# Variants of a minibinder against an archaeal DUF5615 protein

The target is a DUF5615 domain-containing protein from Archaea.

Target sequence: MLKFLVDECTGAKVSDALSKDGFSAEYVGRIMKGARDERVLQKALEEEKILITNDKDFGEIIYRKGKPHAGVILLRLEKDFPEDRISTIRSIIEELDRETLNQKFIVASEKGVRVRP

Starting binder: QPDFDDPGGPGIPVFNPTEIRSPRERLAALERNYRREMARRTDPRERARLRELYRRFRARALRRVRAAQ

Co-folded model of the target and the binder:
Amino acid sequence: MLKFLVDECTGAKVSDALSKDGFSAEYVGRIMKGARDERVLQKALEEEKILITNDKDFGEIIYRKGKPHAGVILLRLEKDFPEDRISTIRSIIEELDRETLNQKFIVASEKGVRVRP
Amino acid sequence: QPDFDDPGGPGIPVFNPTEIRSPRERLAALERNYRREMARRTDPRERARLRELYRRFRARALRRVRAAQ
Repeated sequence: MLKFLVDECTGAKVSDALSKDGFSAEYVGRIMKGARDERVLQKALEEEKILITNDKDFGEIIYRKGKPHAGVILLRLEKDFPEDRISTIRSIIEELDRETLNQKFIVASEKGVRVRP
Repeated sequence: QPDFDDPGGPGIPVFNPTEIRSPRERLAALERNYRREMARRTDPRERARLRELYRRFRARALRRVRAAQ
């Protein structure tokens, strides 16, 4: 079963939709409101959850500071309503395998979904 | 076209959820994206990581083409 941690900035509607889809999804704003990005990433890693966020600073934490993760989906949408976020995440879950989702940093925008090594 | 919101190392666009594409069109797009990303890189280690990533997604894309026939 895929497990998700949804960042505070991404919103509770995203975690709620994933839970209704049958995934384990928790929302940062409910369980650790105001937590710093590195603590959020650490919690996601400890619980083997895929982090979903709109905050590009997670790229710096992972690639410049070398912090480990159990998968990240970074949303960089121009049309960024909750329904757009949800639709994009559902497409990513359908198109990518579990190994990719639980290992890779994924960036999604209207220009496409990019997977980082 | 560079992705200024790409915060990590090298990578490949693997699909676009806003576009309706057949399995064959998705495979062709993956190949074009791979060539474009490889053309921007000279570091052998980055090129090797990108090639390995491409092989994984190409194998998946080919399976979908075969399943649609």

All structures and changes in binding described here are computed predictions, and none has been checked by measurement.

## D6G/P7A

D6G/P7A changes two binder loop residues, Asp6 and Pro7, neither in steady contact with the target. The predicted call is no real difference, so the starting design stays. Ala7 now rests against the target's Lys111 while Gly6 remains free, and the added contact seems to count for little.

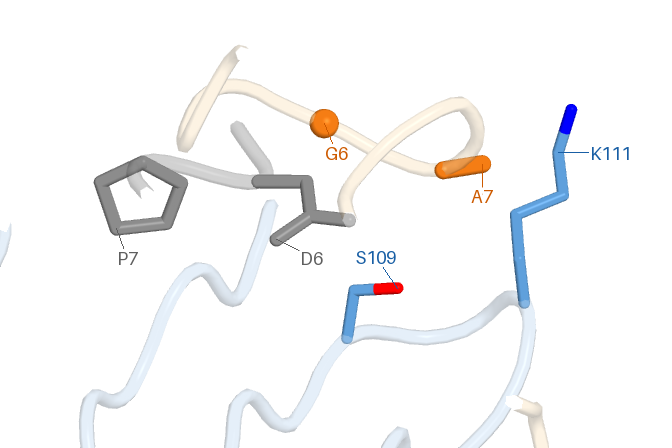
D6G/P7A near target Ser109 and Lys111, with the old binder laid onto the new pose, old side chains in gray, new in orange and target residues in blue. These views use one predicted model apiece and draw its polar contacts as dashes; a bond that most other predictions lack is treated as absent in the text.

## F57Q

The binder is altered by F57Q in its second helix, where Phe57 lies against the target's Leu96, Thr100 and Val115. Its predicted grip loosens greatly. The variant cannot be placed reliably, but a polar amide is probably a poor partner for this largely nonpolar patch.

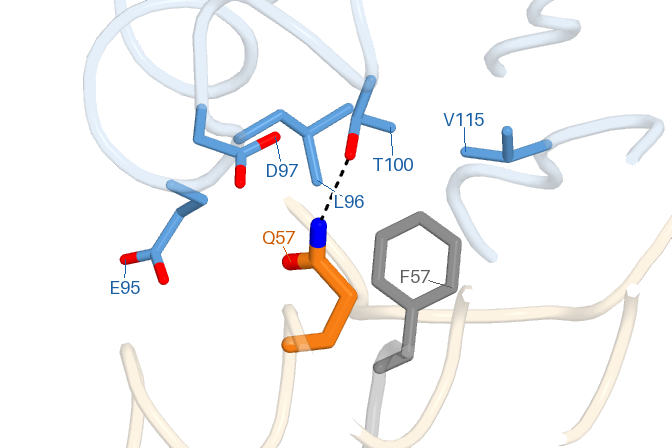
F57Q with target Glu95, Leu96, Asp97, Thr100 and Val115.

## V14L/E37Q

Binder Val14 pairs its backbone with the target's Val113 and touches both Val113 and Val115, while binder Glu37 forms a salt bridge with target Arg114. Modelling places V14L/E37Q below the best design so far, with no dependable pose. Leucine may crowd the paired strands, or the neutral glutamine may give up a useful charge pair; the two effects cannot be separated.

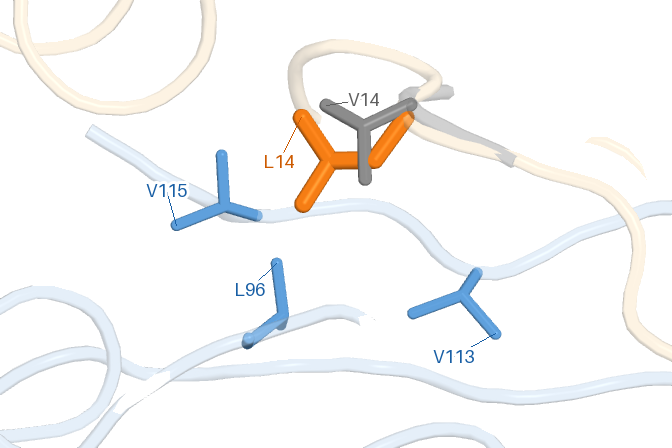
V14L with target Leu96, Val113 and Val115.

## V14Y/T18H

V14Y/T18H replaces the same strand valine along with binder Thr18, a loop residue that grazes the target's Glu110. The computed verdict is worse, and the binding geometry is uncertain. Both larger replacements for Val14 have now lost ground, which suggests limited room there, although each came with a second edit.

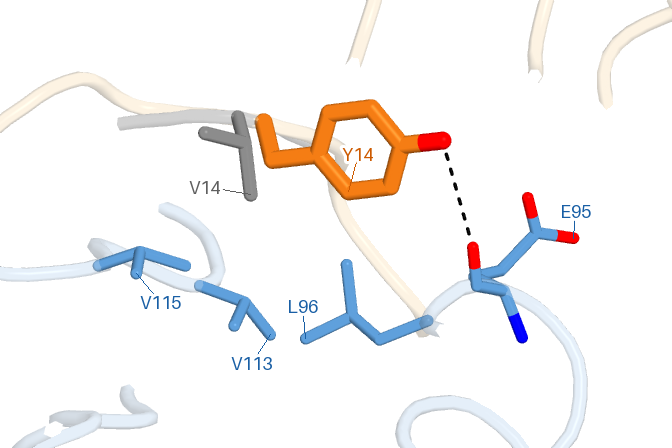
V14Y with target Glu95, Leu96, Val113 and Val115.

## F15R/N16P

Binder Phe15 nestles among the target's Ser91, Ile92, Glu95, Leu96 and Val113, and pairs its backbone with Val113. Its neighbor Asn16 hydrogen-bonds to the backbone of target Glu110 and lies against Gly112. With F15R/N16P, the modelled hold becomes far weaker.

No clear pose emerges. Arginine would bring charge into a mostly nonpolar site, and proline would remove the asparagine's amide and constrain the backbone. Either could be responsible.

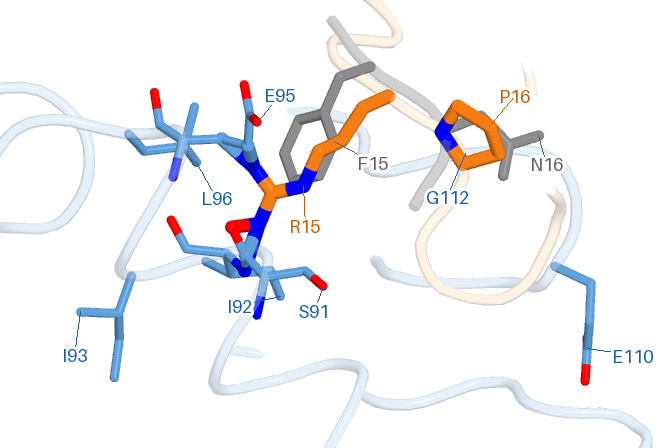
F15R/N16P with target Ser91, Ile92, Glu95, Leu96, Glu110 and Gly112.

## P7I/L53M

P7I/L53M changes the binder's unengaged Pro7 and its Leu53, which reaches from the second helix to the target's Val115 and Pro117. The prediction puts this variant below the best design so far and leaves its contacts unresolved. Flexible methionine may fit less snugly than leucine, though the loop edit could also contribute.

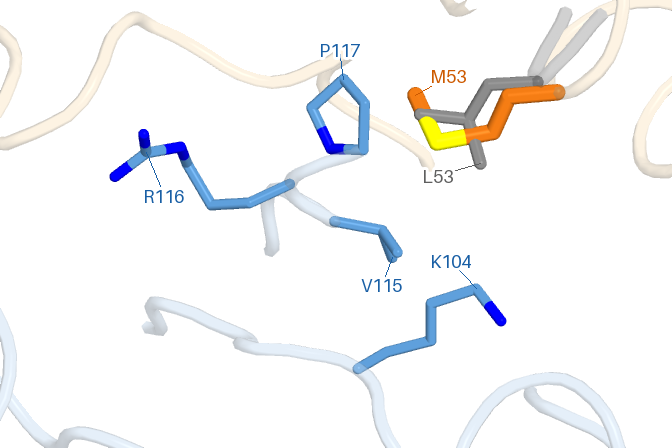
L53M with target Lys104, Val115, Arg116 and Pro117.

## L53K

L53K changes only that leucine over target Val115 and Pro117. The predicted call is far worse. With no trustworthy pose, the likely reading is that lysine spoils a hydrophobic contact and brings positive charge close to the target's Lys104.

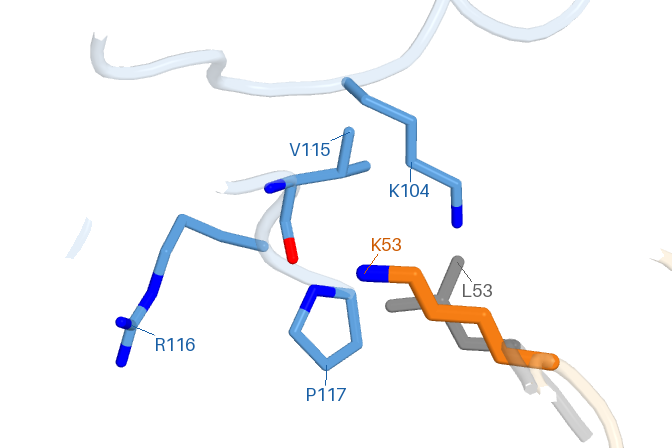
L53K laid onto the earlier design's pose, with target Lys104, Val115, Arg116 and Pro117.

## I12R/E37A

The binder is altered by I12R/E37A, where Ile12 pairs backbone to backbone with target Val115 and Glu37 bridges to target Arg114. Its expected grip slackens sharply, and the model settles on no clear arrangement. Adding a positive charge near Arg114 while removing its acidic partner is plausibly unfavorable, but neither edit is tested alone.

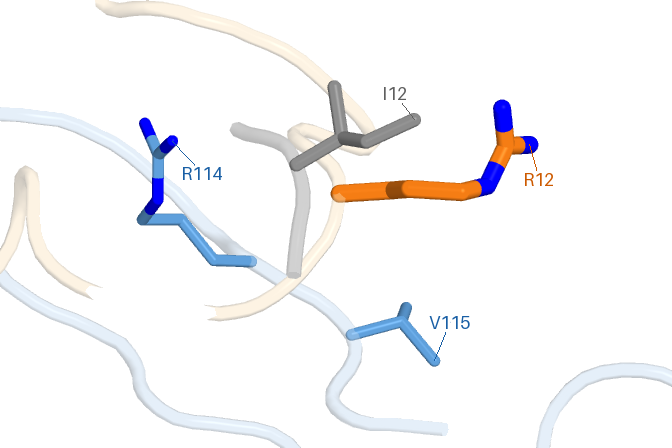
I12R with target Arg114 and Val115.

## N16T/R26T

Binder Asn16 contacts the target loop at Glu110 and Gly112, and binder Arg26, in the first helix, forms a salt bridge with target Glu95. Computation ranks N16T/R26T far below the best design so far. The new contacts cannot be read with confidence; losing the hydrogen bond, the salt bridge or both could explain the drop.

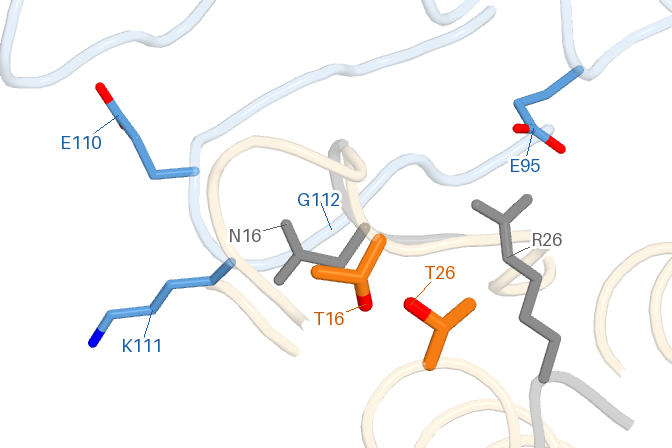
N16T/R26T with target Glu95, Glu110, Lys111 and Gly112.

## T18R/L50Y

T18R/L50Y replaces binder Thr18, which only brushes target Glu110, and binder Leu50, which has no lasting target contact. The computed verdict is better, and both edits are carried forward.

Arg18 lies along the target's Glu110 and forms a salt bridge with it, while Tyr50 reaches the target's Pro117. Binder Val14 and Pro17 lose their packing against target Val113. The longer side chains seem to more than repay that loss, though their shares are unknown.

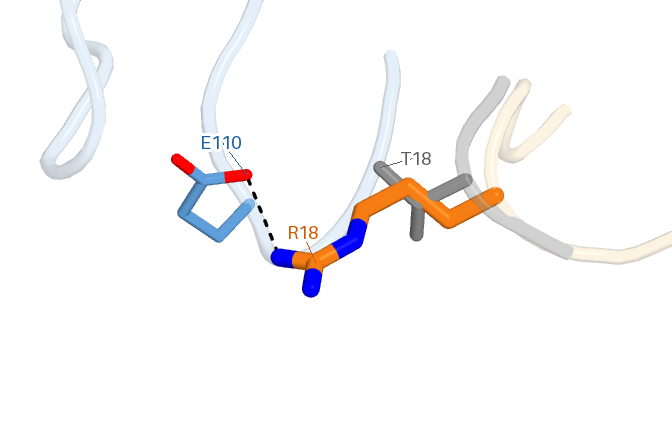
T18R with target Glu110.

## Q1D/I12E

Binder Gln1 makes glancing contact with target Arg64, and binder Ile12 pairs with the backbone of target Val115. Under Q1D/I12E, the predicted hold is much looser, with no reliable pose.

A backbone bond alone does not explain this, since glutamate can make it too. Both variants with a charge at position 12 fare badly, whatever its sign, so the β-branched isoleucine may help keep the strand in shape. Each does carry another edit.

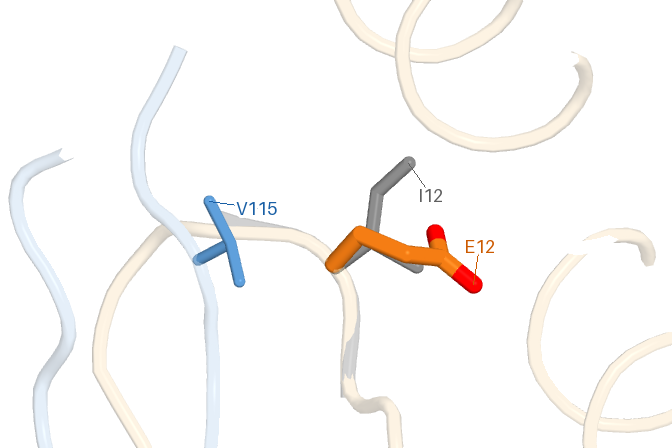
I12E with target Val115.

## F57L

F57L trims binder Phe57, which in the best design so far rests on the target's Thr100 and Val115. Modelling places the variant far above that design, and the edit is kept.

Leu57 only skims target Leu96 and Thr100, so its own contacts hardly explain the gain. Elsewhere, binder Phe4 gains contact with target Tyr63 and Arg116, the backbone of binder Pro7 hydrogen-bonds to target Arg114, and binder Arg56 loses a hydrogen bond to target Thr100. Taken with F57Q, this suggests that the position needs a nonpolar side chain, and that a smaller one lets the binder settle better.

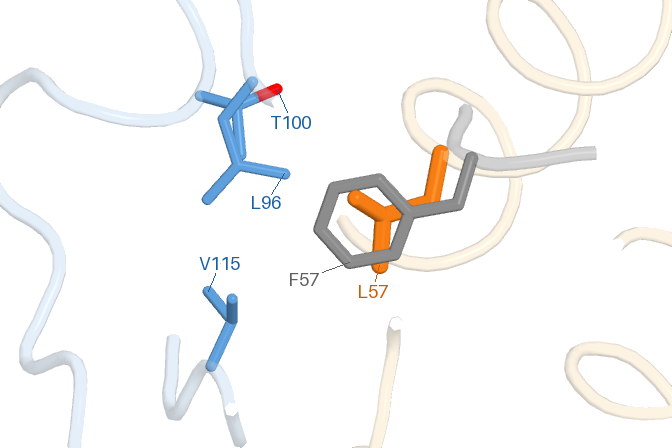
F57L with target Leu96, Thr100 and Val115.

## F15K

F15K removes the binder's aromatic ring from among target Ser91, Ile92, Glu95, Leu96 and Val113. The predicted call is far worse, and the complex is no longer well defined. This time the loss belongs to position 15 alone. Lysine, like arginine earlier, probably cannot replace the ring's broad hydrophobic surface, even with the target's acidic Glu95 nearby.

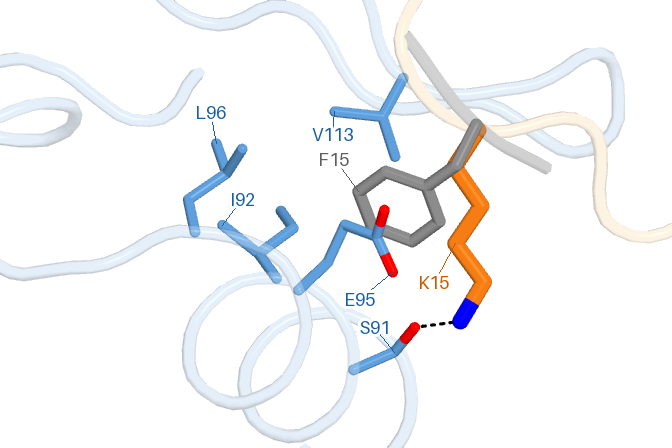
F15K with target Ser91, Ile92, Glu95, Leu96 and Val113.

## F4Q/R56K

Binder Phe4 now lies against the target's Gly59, Tyr63 and Arg116, and binder Arg56 forms a salt bridge with target Glu99. The binder is altered by F4Q/R56K. Its modelled grip tightens, and both edits are carried forward.

Gln4 has no steady partner, Lys56 just reaches target Gln103, and binder Arg60 loses a hydrogen bond to the backbone of target Glu94. These contacts do not explain the improvement, but they suggest that the old ones were dispensable.

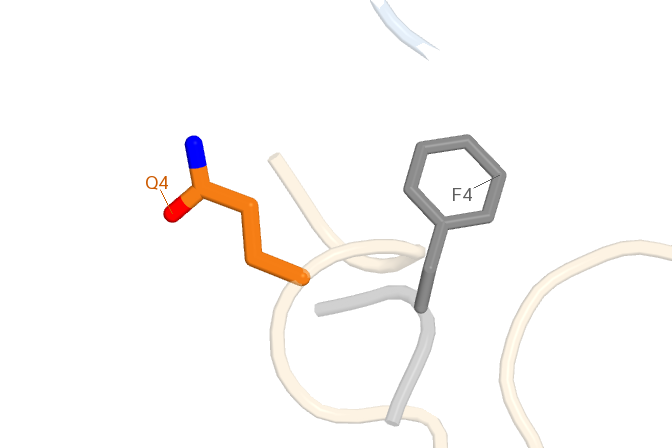
F4Q, with the old binder laid onto the new pose and no target residue close enough to draw.

## R49K/Y50K

Binder Arg49 and Tyr50 both lean on the target's terminal Pro117. The prediction ranks R49K/Y50K below the best design so far. Both lysines still touch that proline, and binder Glu46 gains a salt bridge with target Arg116. Flat guanidinium and aromatic groups may cover the proline ring better than flexible lysines do.

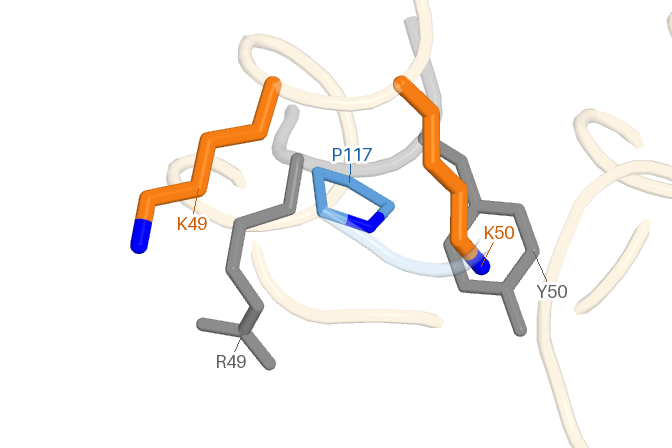
R49K/Y50K with target Pro117.

## P13D/L53W

P13D/L53W replaces binder Pro13, which sits against target Arg114, and binder Leu53, now touching target Lys104, Val115 and Pro117. The computed verdict is far worse, without a convincing pose. Tryptophan may be too bulky for a site where no replacement has matched leucine, although losing the rigid proline could matter as well.

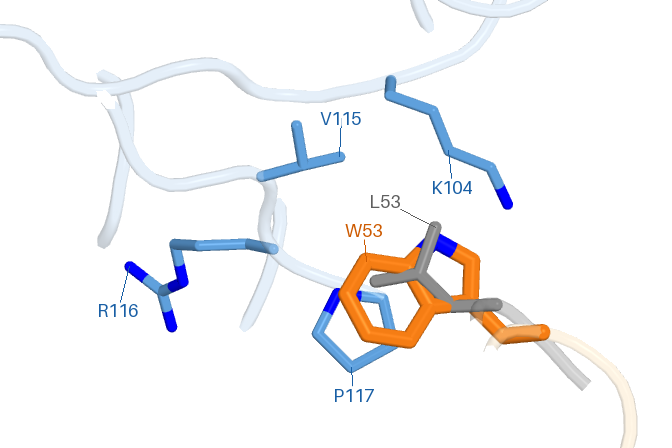
L53W laid onto the earlier design's pose, with target Lys104, Val115, Arg116 and Pro117.

## The best design and what the target wants

The best design overall carries F4Q/T18R/L50Y/R56K/F57L. It is predicted to bind far better than the start, with a confidently modelled interface.

Final binder: QPDQDDPGGPGIPVFNPREIRSPRERLAALERNYRREMARRTDPRERARYRELYRKLRARALRRVRAAQ

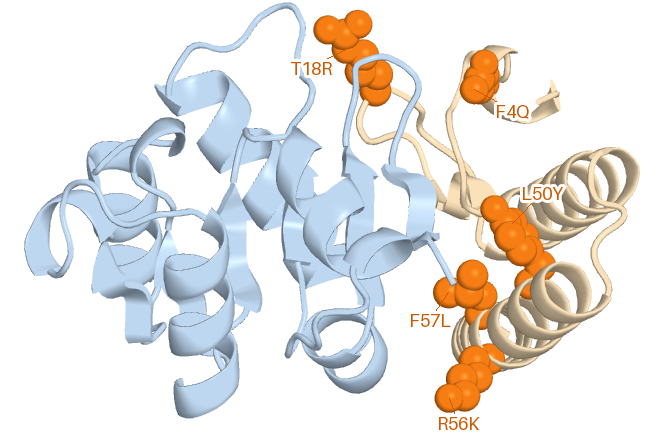
The whole final complex, with the target in pale blue, the binder in pale orange and side chains that differ from the start as orange spheres.

The predictions favor a binder strand, Ile12 to Phe15, whose backbone pairs with the target's Val113 and Val115. Phe15 is its clearest anchor, filling the site between the target's helix and strand. The preference for β-branched residues at binder positions 12 and 14 rests only on paired edits.

On the binder's second helix, they favor medium-sized hydrophobic side chains, with leucine at both 53 and 57, and Arg49 and Tyr50 over the target's Pro117. Around this core, the favored design keeps Asn16 against the target loop and matches charges: binder Arg18 with target Glu110, binder Arg26 and Arg64 with target Glu95, and binder Glu37 with target Arg114. None of these polar contacts is tested alone.

The predictions argue most clearly against positive charge at binder positions 15 and 53 and a polar amide at 57. More tentatively, they disfavor charge at 12, extra bulk at 14 or 53, and removal of the polar contacts at 16, 26 and 37.